Nanobody design against a Barnesiella DUF721 domain-containing protein

The target was a DUF721 domain-containing protein from Barnesiella.

Target sequence: MQRKETQSIGDILDEILQTQKLDIGLDGARARQAWQETMGEVVAQYTEQLSYEKGTLIVTLTSAILRNELFMCRSQIIQKLNDKIGRQTIQNIIFK

Starting nanobody, numbered sequentially like the target: QVQLQESGGGLVQAGDSLRLSCAASGRTISRYAVGWFRQAPGKEREFVAGIYKSLGLTHYADFVKGRFTISRDNVKNTVYLQMNSLKPEDTAVYYCAAISAIVNIEDEDSYEYWGQGTQVTVSS

Predicted complex (target, then binder):
């Protein structure tokens, strides 16, 4: 019977963890690019800061009027961003 | 469920001004971002100007910067495109369009509701 499975399983677990860590790192870049492409140049001009952490996209806007408008459309924006990315990367957006 | 009707097109000479109107019915126009697009013969339809739901946020294509002004009158339920210093290159059918989600206002594929268009012809 194979004792190689024990070391193989440990190696596989390490590889899965490394792959997950790389995917999480790329998700931030994907989220930032999707914001630019989906929302367009005008919204991008009012976007002061854009950060991503563990499924949450944090958007700092320089216009309170635009912030309120985007907040009212938050669910639709999340859907459009994830469609652009091609996976469910964004679960929530916080507008500051 | 908004219906859009453009008006105000016509034949003018280069240097003239013209104001296009996009009258909305069925729904209040303030629920939408509104864009103006134009299509010249043999060319693809292109973005001209847009106004977001918020009153202070407008956007213009580079080729019309400084000559055109988009505005909205919520009482008349109408969006306007004031076109000044018209050039023969501005000759096209002009369309207004509306979208309920606030996304890229230049992307014509995102627009849900369209008017029939109004012809603008600028002679030399």
């Amino acid at each position: 019977m194979q004792r190689k499975e024990t070391q193989s399983i440990g190696d596989i677990l390490d590889e899965i963890l490394q792959t997950q860590k790389l995917d999480i790192g790329l998700d931030g870049a994907r989220a930032r690019q999707a914001w630019q492409e989906t929302m367009g140049e005008v919204v991008a001009q009012y976007t002061e800061q854009l950060s991503y952490e563990k499924g949450t996209l944090i958007v700092t806007l320089t216009s309170a009027i635009l912030r309120n408008e985007l907040f009212m459309c938050r669910s639709q924006i999340i859907q459009k961003l994830n469609d652009k990315i091609g996976r469910q990367t964004i679960q929530n957006i916080i507008f500051k | 469920q908004v219906q859009l009707q453009e008006s105000g097109g016509g034949l003018v000479q280069a240097g003239d001004s013209l104001r296009l109107s996009c009258a909305a019915s069925g729904r209040t126009i303030s629920r939408y971002a509104v864009g103006w697009f134009r299509q010249a013969p043999g060319k693809e339809r292109e973005f001209v100007a847009g106004i977001y739901k918020s009153l202070g946020l407008t956007h213009y294509a580079d080729f019309v910067k400084g000559r055109f002004t988009i505005s909205r009158d919520n009482v008349k339920n109408t969006v306007y495109l004031q076109m000044n210093s018209l050039k023969p290159e501005d000759t096209a059918v002009y369309y207004c369009a509306a979208i309920s989600a606030i996304v890229n206002i230049e992307d014509e594929d995102s627009y849900e509701y369209w008017g029939q268009g109004t012809q603008v012809t600028v002679s030399s």

All structures and effects on binding described here were computational predictions, not measurements.

Variant 1. With H59I and I102F, binding was predicted to be about the same. The substitutions made binder position 59 in CDR2 more hydrophobic and position 102 in CDR3 aromatic. Neither design could be placed reliably on the target, so there were no contacts to compare. The starting design remained the incumbent.

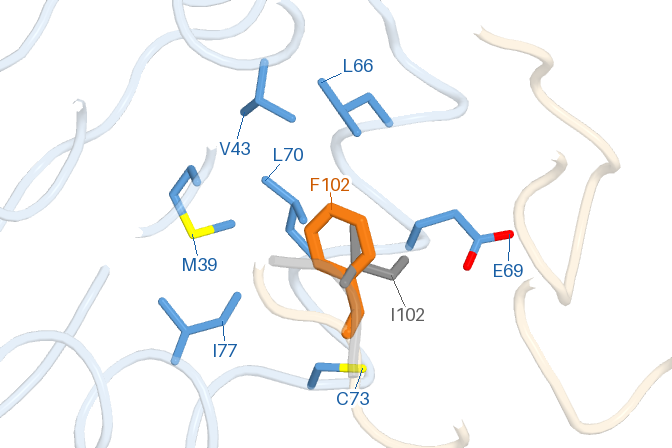
I102F (old side chain gray, new orange) with target Met39, Leu66, Glu69, Leu70 and Cys73 (blue). Each close-up shows one of several predicted models, with close polar atoms joined by dashes; some don't hold up in repeat predictions, and the text doesn't count them.

Variant 2. Following I102L and N104T, predicted affinity decreased relative to the incumbent. Both CDR3 substitutions changed side-chain branching, but the binding geometry remained uncertain and offered no explanation. Neither was kept.

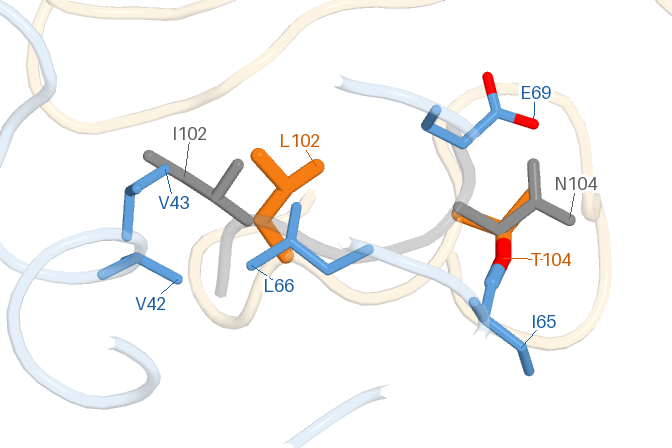
I102L and N104T with target Val42, Val43, Ile65, Leu66 and Glu69.

Variant 3. Y52W and I102T made predicted binding weaker. The pair enlarged an aromatic ring in CDR2 and put a smaller, more polar residue in CDR3. Without a dependable model of the complex the cause was unclear, and the starting design stood.

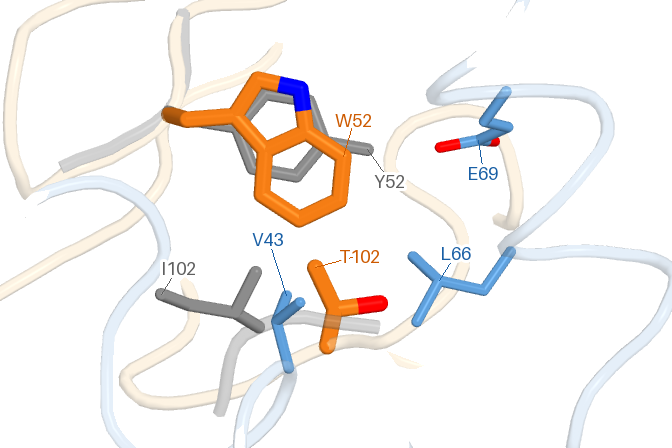
Y52W and I102T with target Val43, Leu66 and Glu69.

Variant 4. With L57I and S110N, binding was expected to improve, and the variant became the incumbent. The nanobody now had a credible placement: Ile57 in CDR2 rested against target Tyr46, while Asn110 in CDR3 grazed target Thr38 and Lys80. A branched hydrocarbon suits an aromatic surface, but either substitution could have settled the complex.

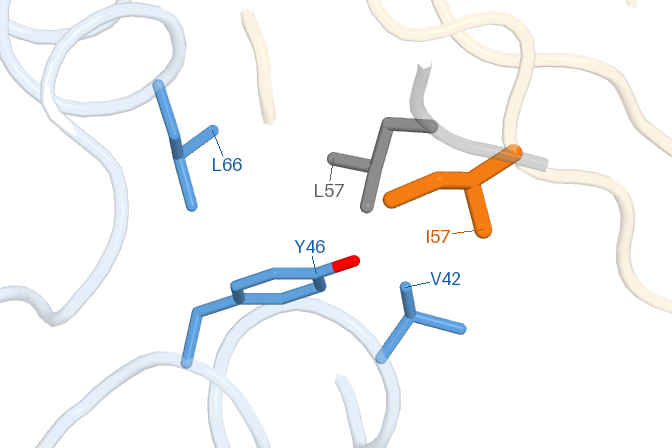
L57I with target Val42, Tyr46 and Leu66.

Variant 5. After S54G and V103Y, computed affinity increased, and both were carried forward. Binder Val103 had leaned only on target Lys80, whereas Tyr103 also reached Thr38 and Ile77 and hydrogen-bonded to the Gln76 backbone. In CDR2, Gly54 gave up the serine's hydrogen bonds to target Glu69 and kept only a glancing contact. The tyrosine's reach plausibly outweighed that loss, although glycine's flexibility may also have helped.

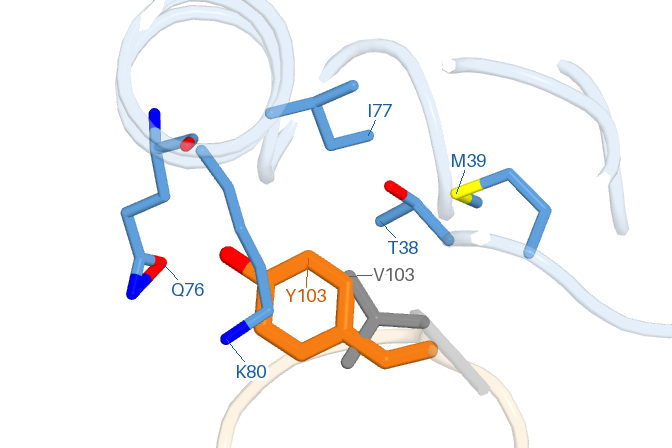
V103Y with target Thr38, Gln76, Ile77 and Lys80.

Variant 6. K53R and L55I made modelled binding stronger and were adopted. In CDR2, Lys53 had only brushed target Glu69 and Cys73; Arg53 formed a salt bridge with the first and lay against the second. Ile55 kept the leucine's contact with target Ile65, while binder Ile102 lost its contact with target Leu66. Pairing the guanidinium with a carboxylate was a likely benefit, though it was not tested alone.

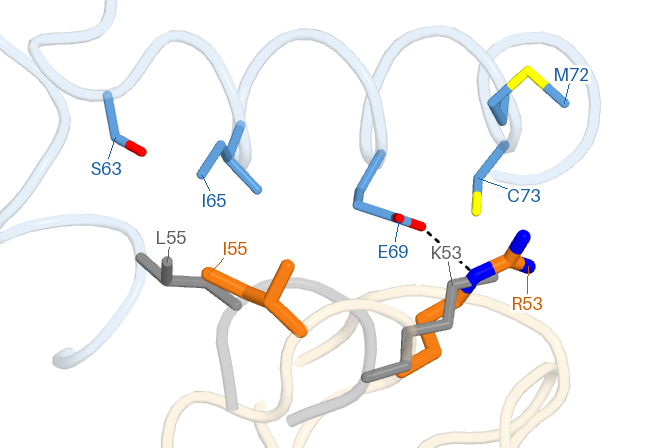
K53R and L55I with target Ile65, Glu69, Met72 and Cys73.

Variant 7. With G56D and D109S, binding was predicted to improve, giving a new incumbent. Binder position 56 made no lasting target contact before or after, and Ser109 lost the aspartate's marginal contact with target Lys80. Binder Ile55, however, now also met target Leu66. The benefit may have been indirect, perhaps through a shift in CDR2.

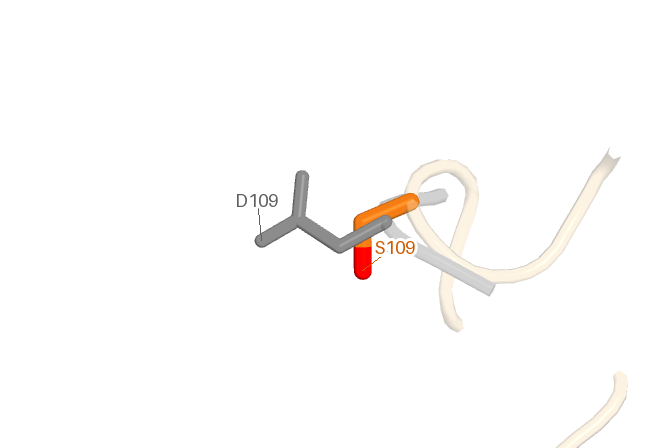
D109S, with no target residue near enough to be drawn.

Variant 8. Following I99D and E108P, predicted affinity decreased sharply, and the variant was dropped. Neither CDR3 position engaged the target consistently in either design, though binder Ile102 lost its packing against target Met39. Proline restricts the backbone and may have distorted the loop, but the contacts did not explain so large a fall.

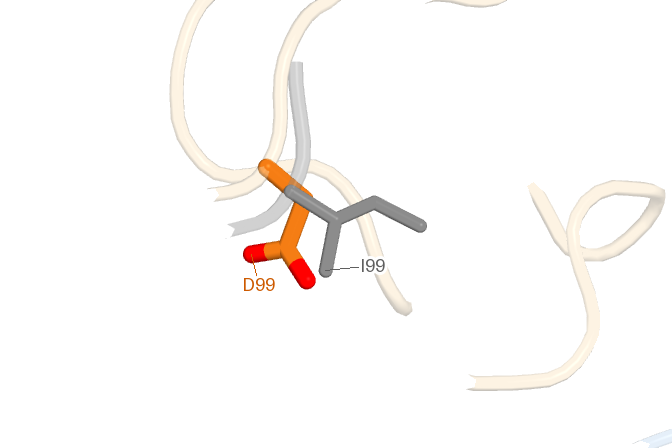
I99D, with no target residue near enough to be drawn.

Variant 9. Y52L and Y103W made computed binding much weaker and were rejected. Binder Leu52 still met target Val42. Trp103 spread across target Met39, Cys73, Gln76, Ile77 and Lys80 but lacked the tyrosine's Thr38 contact and hydrogen bond to Gln76. Binder Ile105 and Glu106 gained contacts along target Gly40 to Val42, while Arg53 and Ala101 left target Cys73 and Ile102 left Met39. The bulkier ring may have displaced its neighbours, though the loss of Tyr52 could also have mattered.

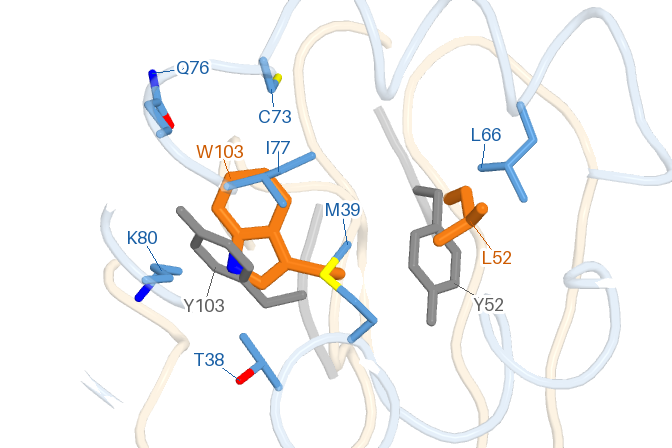
Y52L and Y103W with target Met39, Cys73, Gln76, Ile77 and Lys80.

Variant 10. With G54N and N104H, binding was expected to suffer, so the incumbent stayed. Binder Asn54 gained packing and a hydrogen bond with target Glu69. His104 preserved the asparagine's backbone-to-backbone hydrogen bonds with target Thr38 and Met39, and its contact with Gly40. Nothing in these contacts accounted for the decline.

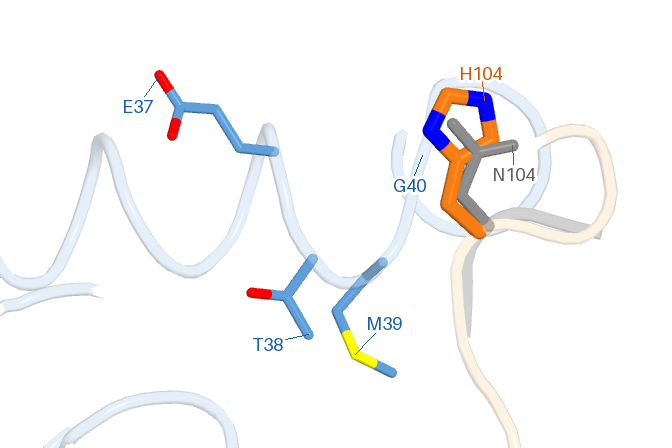
N104H with target Glu37, Thr38, Met39 and Gly40.

Variant 11. After N104D and N110S, modelled affinity decreased steeply, and both were discarded. In the incumbent, Asn104 paired with the target backbone and Asn110 hydrogen-bonded to target Lys80; the variant could no longer be placed reliably. A negative charge may have been unwelcome near backbone carbonyls, or serine too short to reach the lysine.

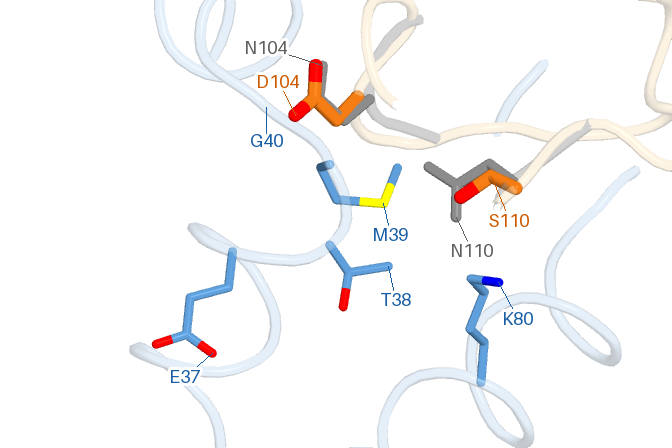
N104D and N110S with target Glu37, Thr38, Met39, Gly40 and Lys80.

Variant 12. S100N and N104V made predicted binding far weaker and were not kept. Binder Ser100 had hydrogen-bonded to target Gln76, and Asn104 to the backbone of target Thr38 and Met39, but the variant had no trustworthy binding geometry. A larger residue at 100 or a beta-branched one at 104 might have disturbed the fit of CDR3.

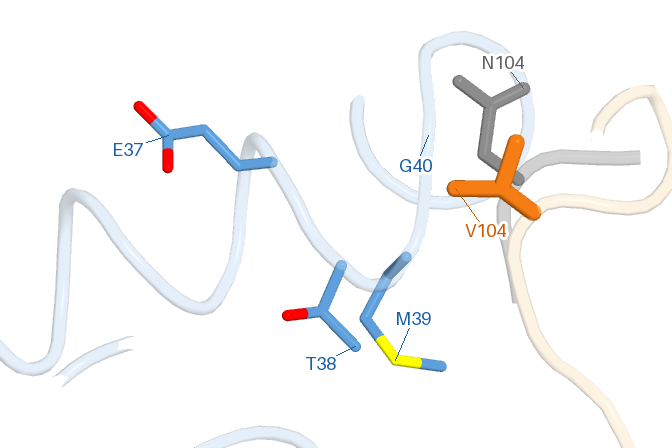
N104V with target Glu37, Thr38, Met39 and Gly40.

Variant 13. With I55L and N104H, binding was predicted to be compromised, and the incumbent held. Both binder positions kept their contacts, with Leu55 adding packing against target Glu69 and His104 against Met39, so the contacts gave no clear cause. His104 had now appeared in two poorer variants, which cast suspicion on it without isolating it.

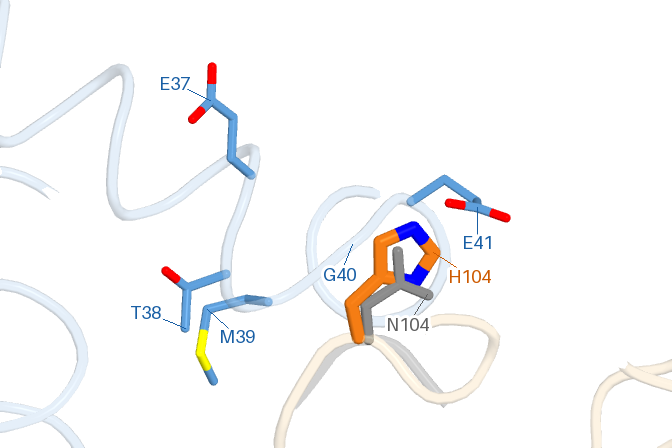
N104H with target residues Glu37 through Glu41.

Variant 14. Following R53F and I55N, computed affinity decreased greatly, and the pair was set aside. Binder Phe53 lay against target Glu69 but could not form the salt bridge, and the Cys73 contact disappeared. Asn55 came away from target Ile65 and Leu66, and binder Ile102 from Met39. The chemistry appeared mismatched twice, with a nonpolar ring offered to a charge and an amide to a hydrophobic patch.

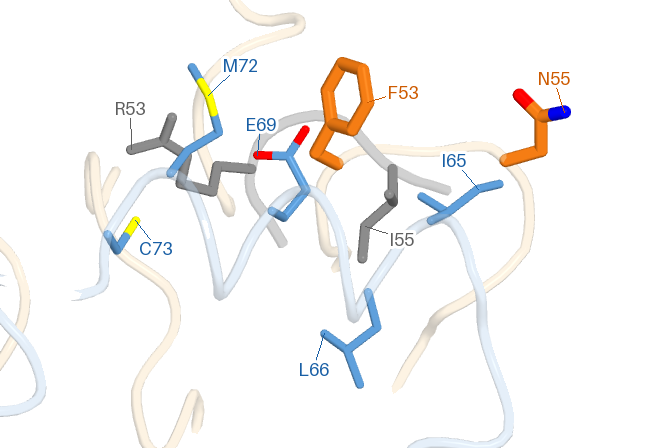
R53F and I55N with target Ile65, Leu66, Glu69 and Cys73.

Variant 15. A33T and I99D made predicted binding stronger, and the variant became the incumbent. Neither binder position 33 in CDR1 nor 99 in CDR3 held a stable target contact before or after, and Ile102 lost its packing against target Met39, leaving the gain unexplained. Variant 8 had shared both Asp99 and that lost contact, which made E108P the likelier cause of its decline.

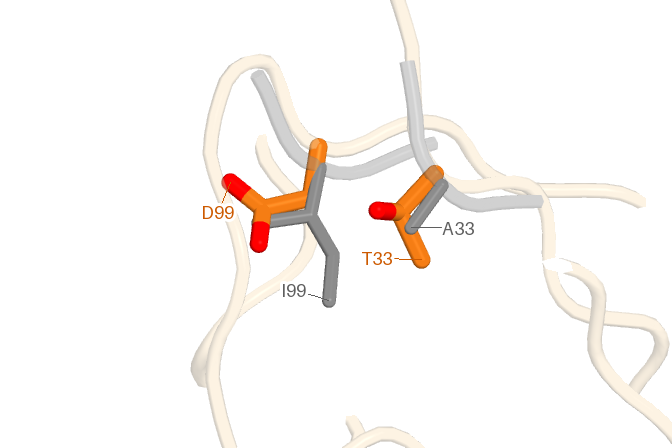
A33T and I99D, with no target residue near enough to be drawn.

Variant 16. With Y52H and A101P, binding was expected to be severely compromised, and neither was retained. Binder Tyr52 had covered target Val42, and Ala101 had sat against Cys73 and Gln76; the variant's placement was uncertain. Histidine may have offered too little hydrophobic surface, or proline may have bent CDR3 out of position.

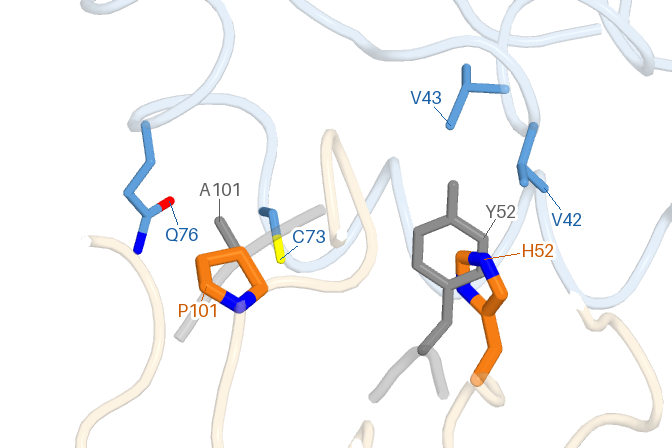
Y52H and A101P with target Val42, Val43, Cys73 and Gln76.

Variant 17. After I57Q and Y103G, predicted affinity decreased sharply, leaving the incumbent in place. Binder Gln57 kept the contact with target Tyr46, added a hydrogen bond to it and reached Val42. Gly103, however, only skimmed target Thr38, Met39 and Val43, losing the tyrosine's packing and hydrogen bond. Binder Arg53 also left target Cys73, and Ser100 lost its bond to Gln76. Removing the ring was probably the main cost.

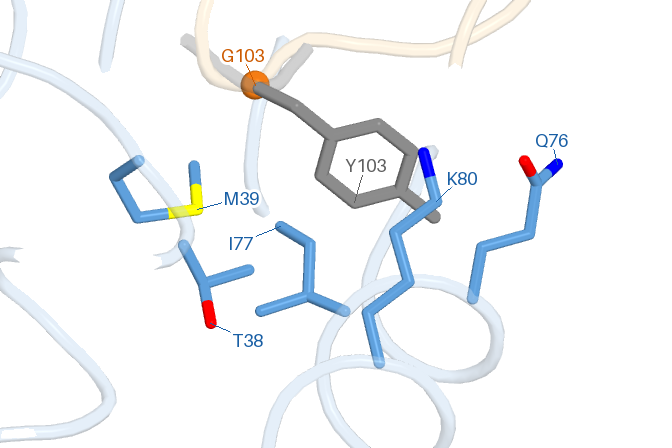
Y103G with target Thr38, Met39, Gln76, Ile77 and Lys80.

Variant 18. I55Y and Y103F made modelled binding much weaker and were rejected. Binder Tyr55 did not maintain contact with target Ile65 and Leu66, perhaps because it was too large. Phe103 kept the tyrosine's packing and added target Met39 and Gln76, but had no hydroxyl to bond to the Gln76 backbone. Either loss could have been responsible.

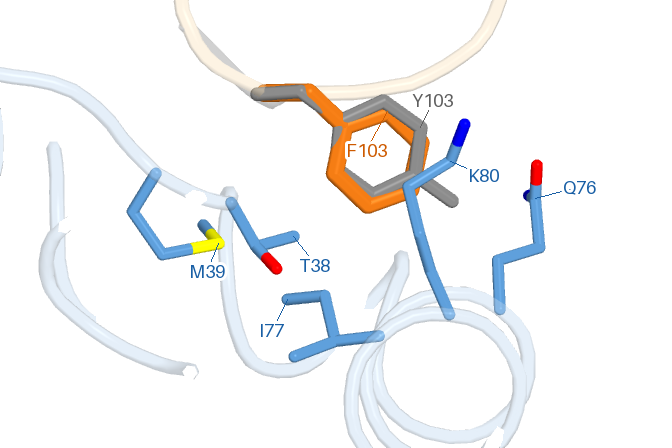
Y103F with target Thr38, Met39, Gln76, Ile77 and Lys80.

Variant 19. With S100K and I102Y, binding was predicted to suffer badly, and the incumbent was kept. Binder Lys100 lost the serine's hydrogen bond to target Gln76. Tyr102 retained the contacts with target Glu69 and Leu70, added Leu66 and Cys73, and hydrogen-bonded to Glu69. Binder Tyr103 gained target Met39, but Arg53 and Ala101 both left Cys73, suggesting that the new ring had crowded them out.

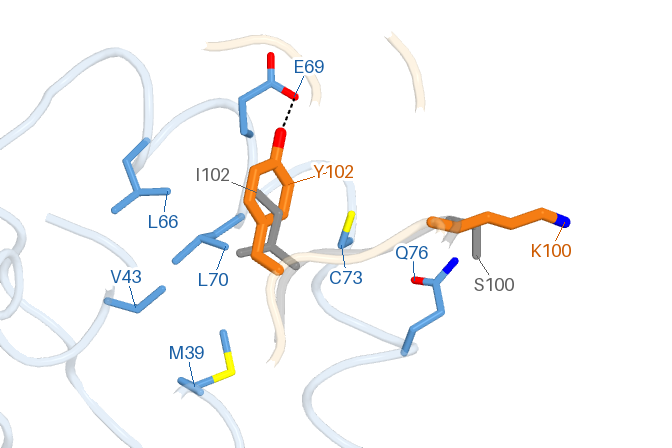
S100K and I102Y with target Leu66, Glu69, Leu70, Cys73 and Gln76.

The best design overall was variant 15, predicted to bind far better than the start and with a confidently modelled interface. It carried A33T, K53R, S54G, L55I, G56D, L57I, I99D, V103Y, D109S and S110N.

Final sequence: QVQLQESGGGLVQAGDSLRLSCAASGRTISRYTVGWFRQAPGKEREFVAGIYRGIDITHYADFVKGRFTISRDNVKNTVYLQMNSLKPEDTAVYYCAADSAIYNIEDESNYEYWGQGTQVTVSS

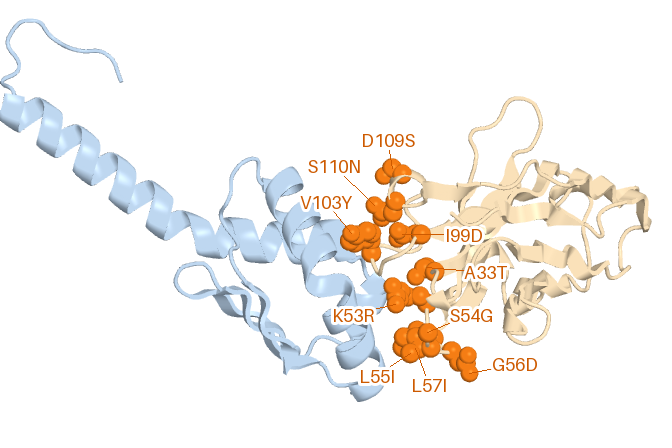
The final complex, with the target pale blue, the binder pale orange and side chains that differ from the start as orange spheres.

On this largely helical site, the predictions favored an interface carried by CDR2 and CDR3. In CDR2 they favored arginine at 53 to pair with target Glu69, and branched hydrophobic side chains at 55 and 57, with Ile55 against target Ile65 and Leu66 and Ile57 against Tyr46. The rings of binder Tyr52 and His59 covered target Val42.

In CDR3 they favored small residues, Ser100 and Ala101, beside target Gln76 and Cys73, and aliphatic Ile102 against Glu69 and Leu70. Tyrosine suited position 103, offering a ring to target Thr38, Ile77 and Lys80 and a hydrogen bond to the Gln76 backbone. Asparagine was preferred at 104, whose backbone paired with target Thr38 and Met39, and at 110, which bonded to Lys80.

Because substitutions came in pairs, these individual preferences remained inferences. With that caveat, the predictions argued against losing the charge at 53, a polar or aromatic residue at 55, larger residues at 100 or 102, proline at 101 or 108, and replacing Tyr52, Tyr103 or Asn104. They favored preserving this arrangement over adding contacts at a neighbour's expense.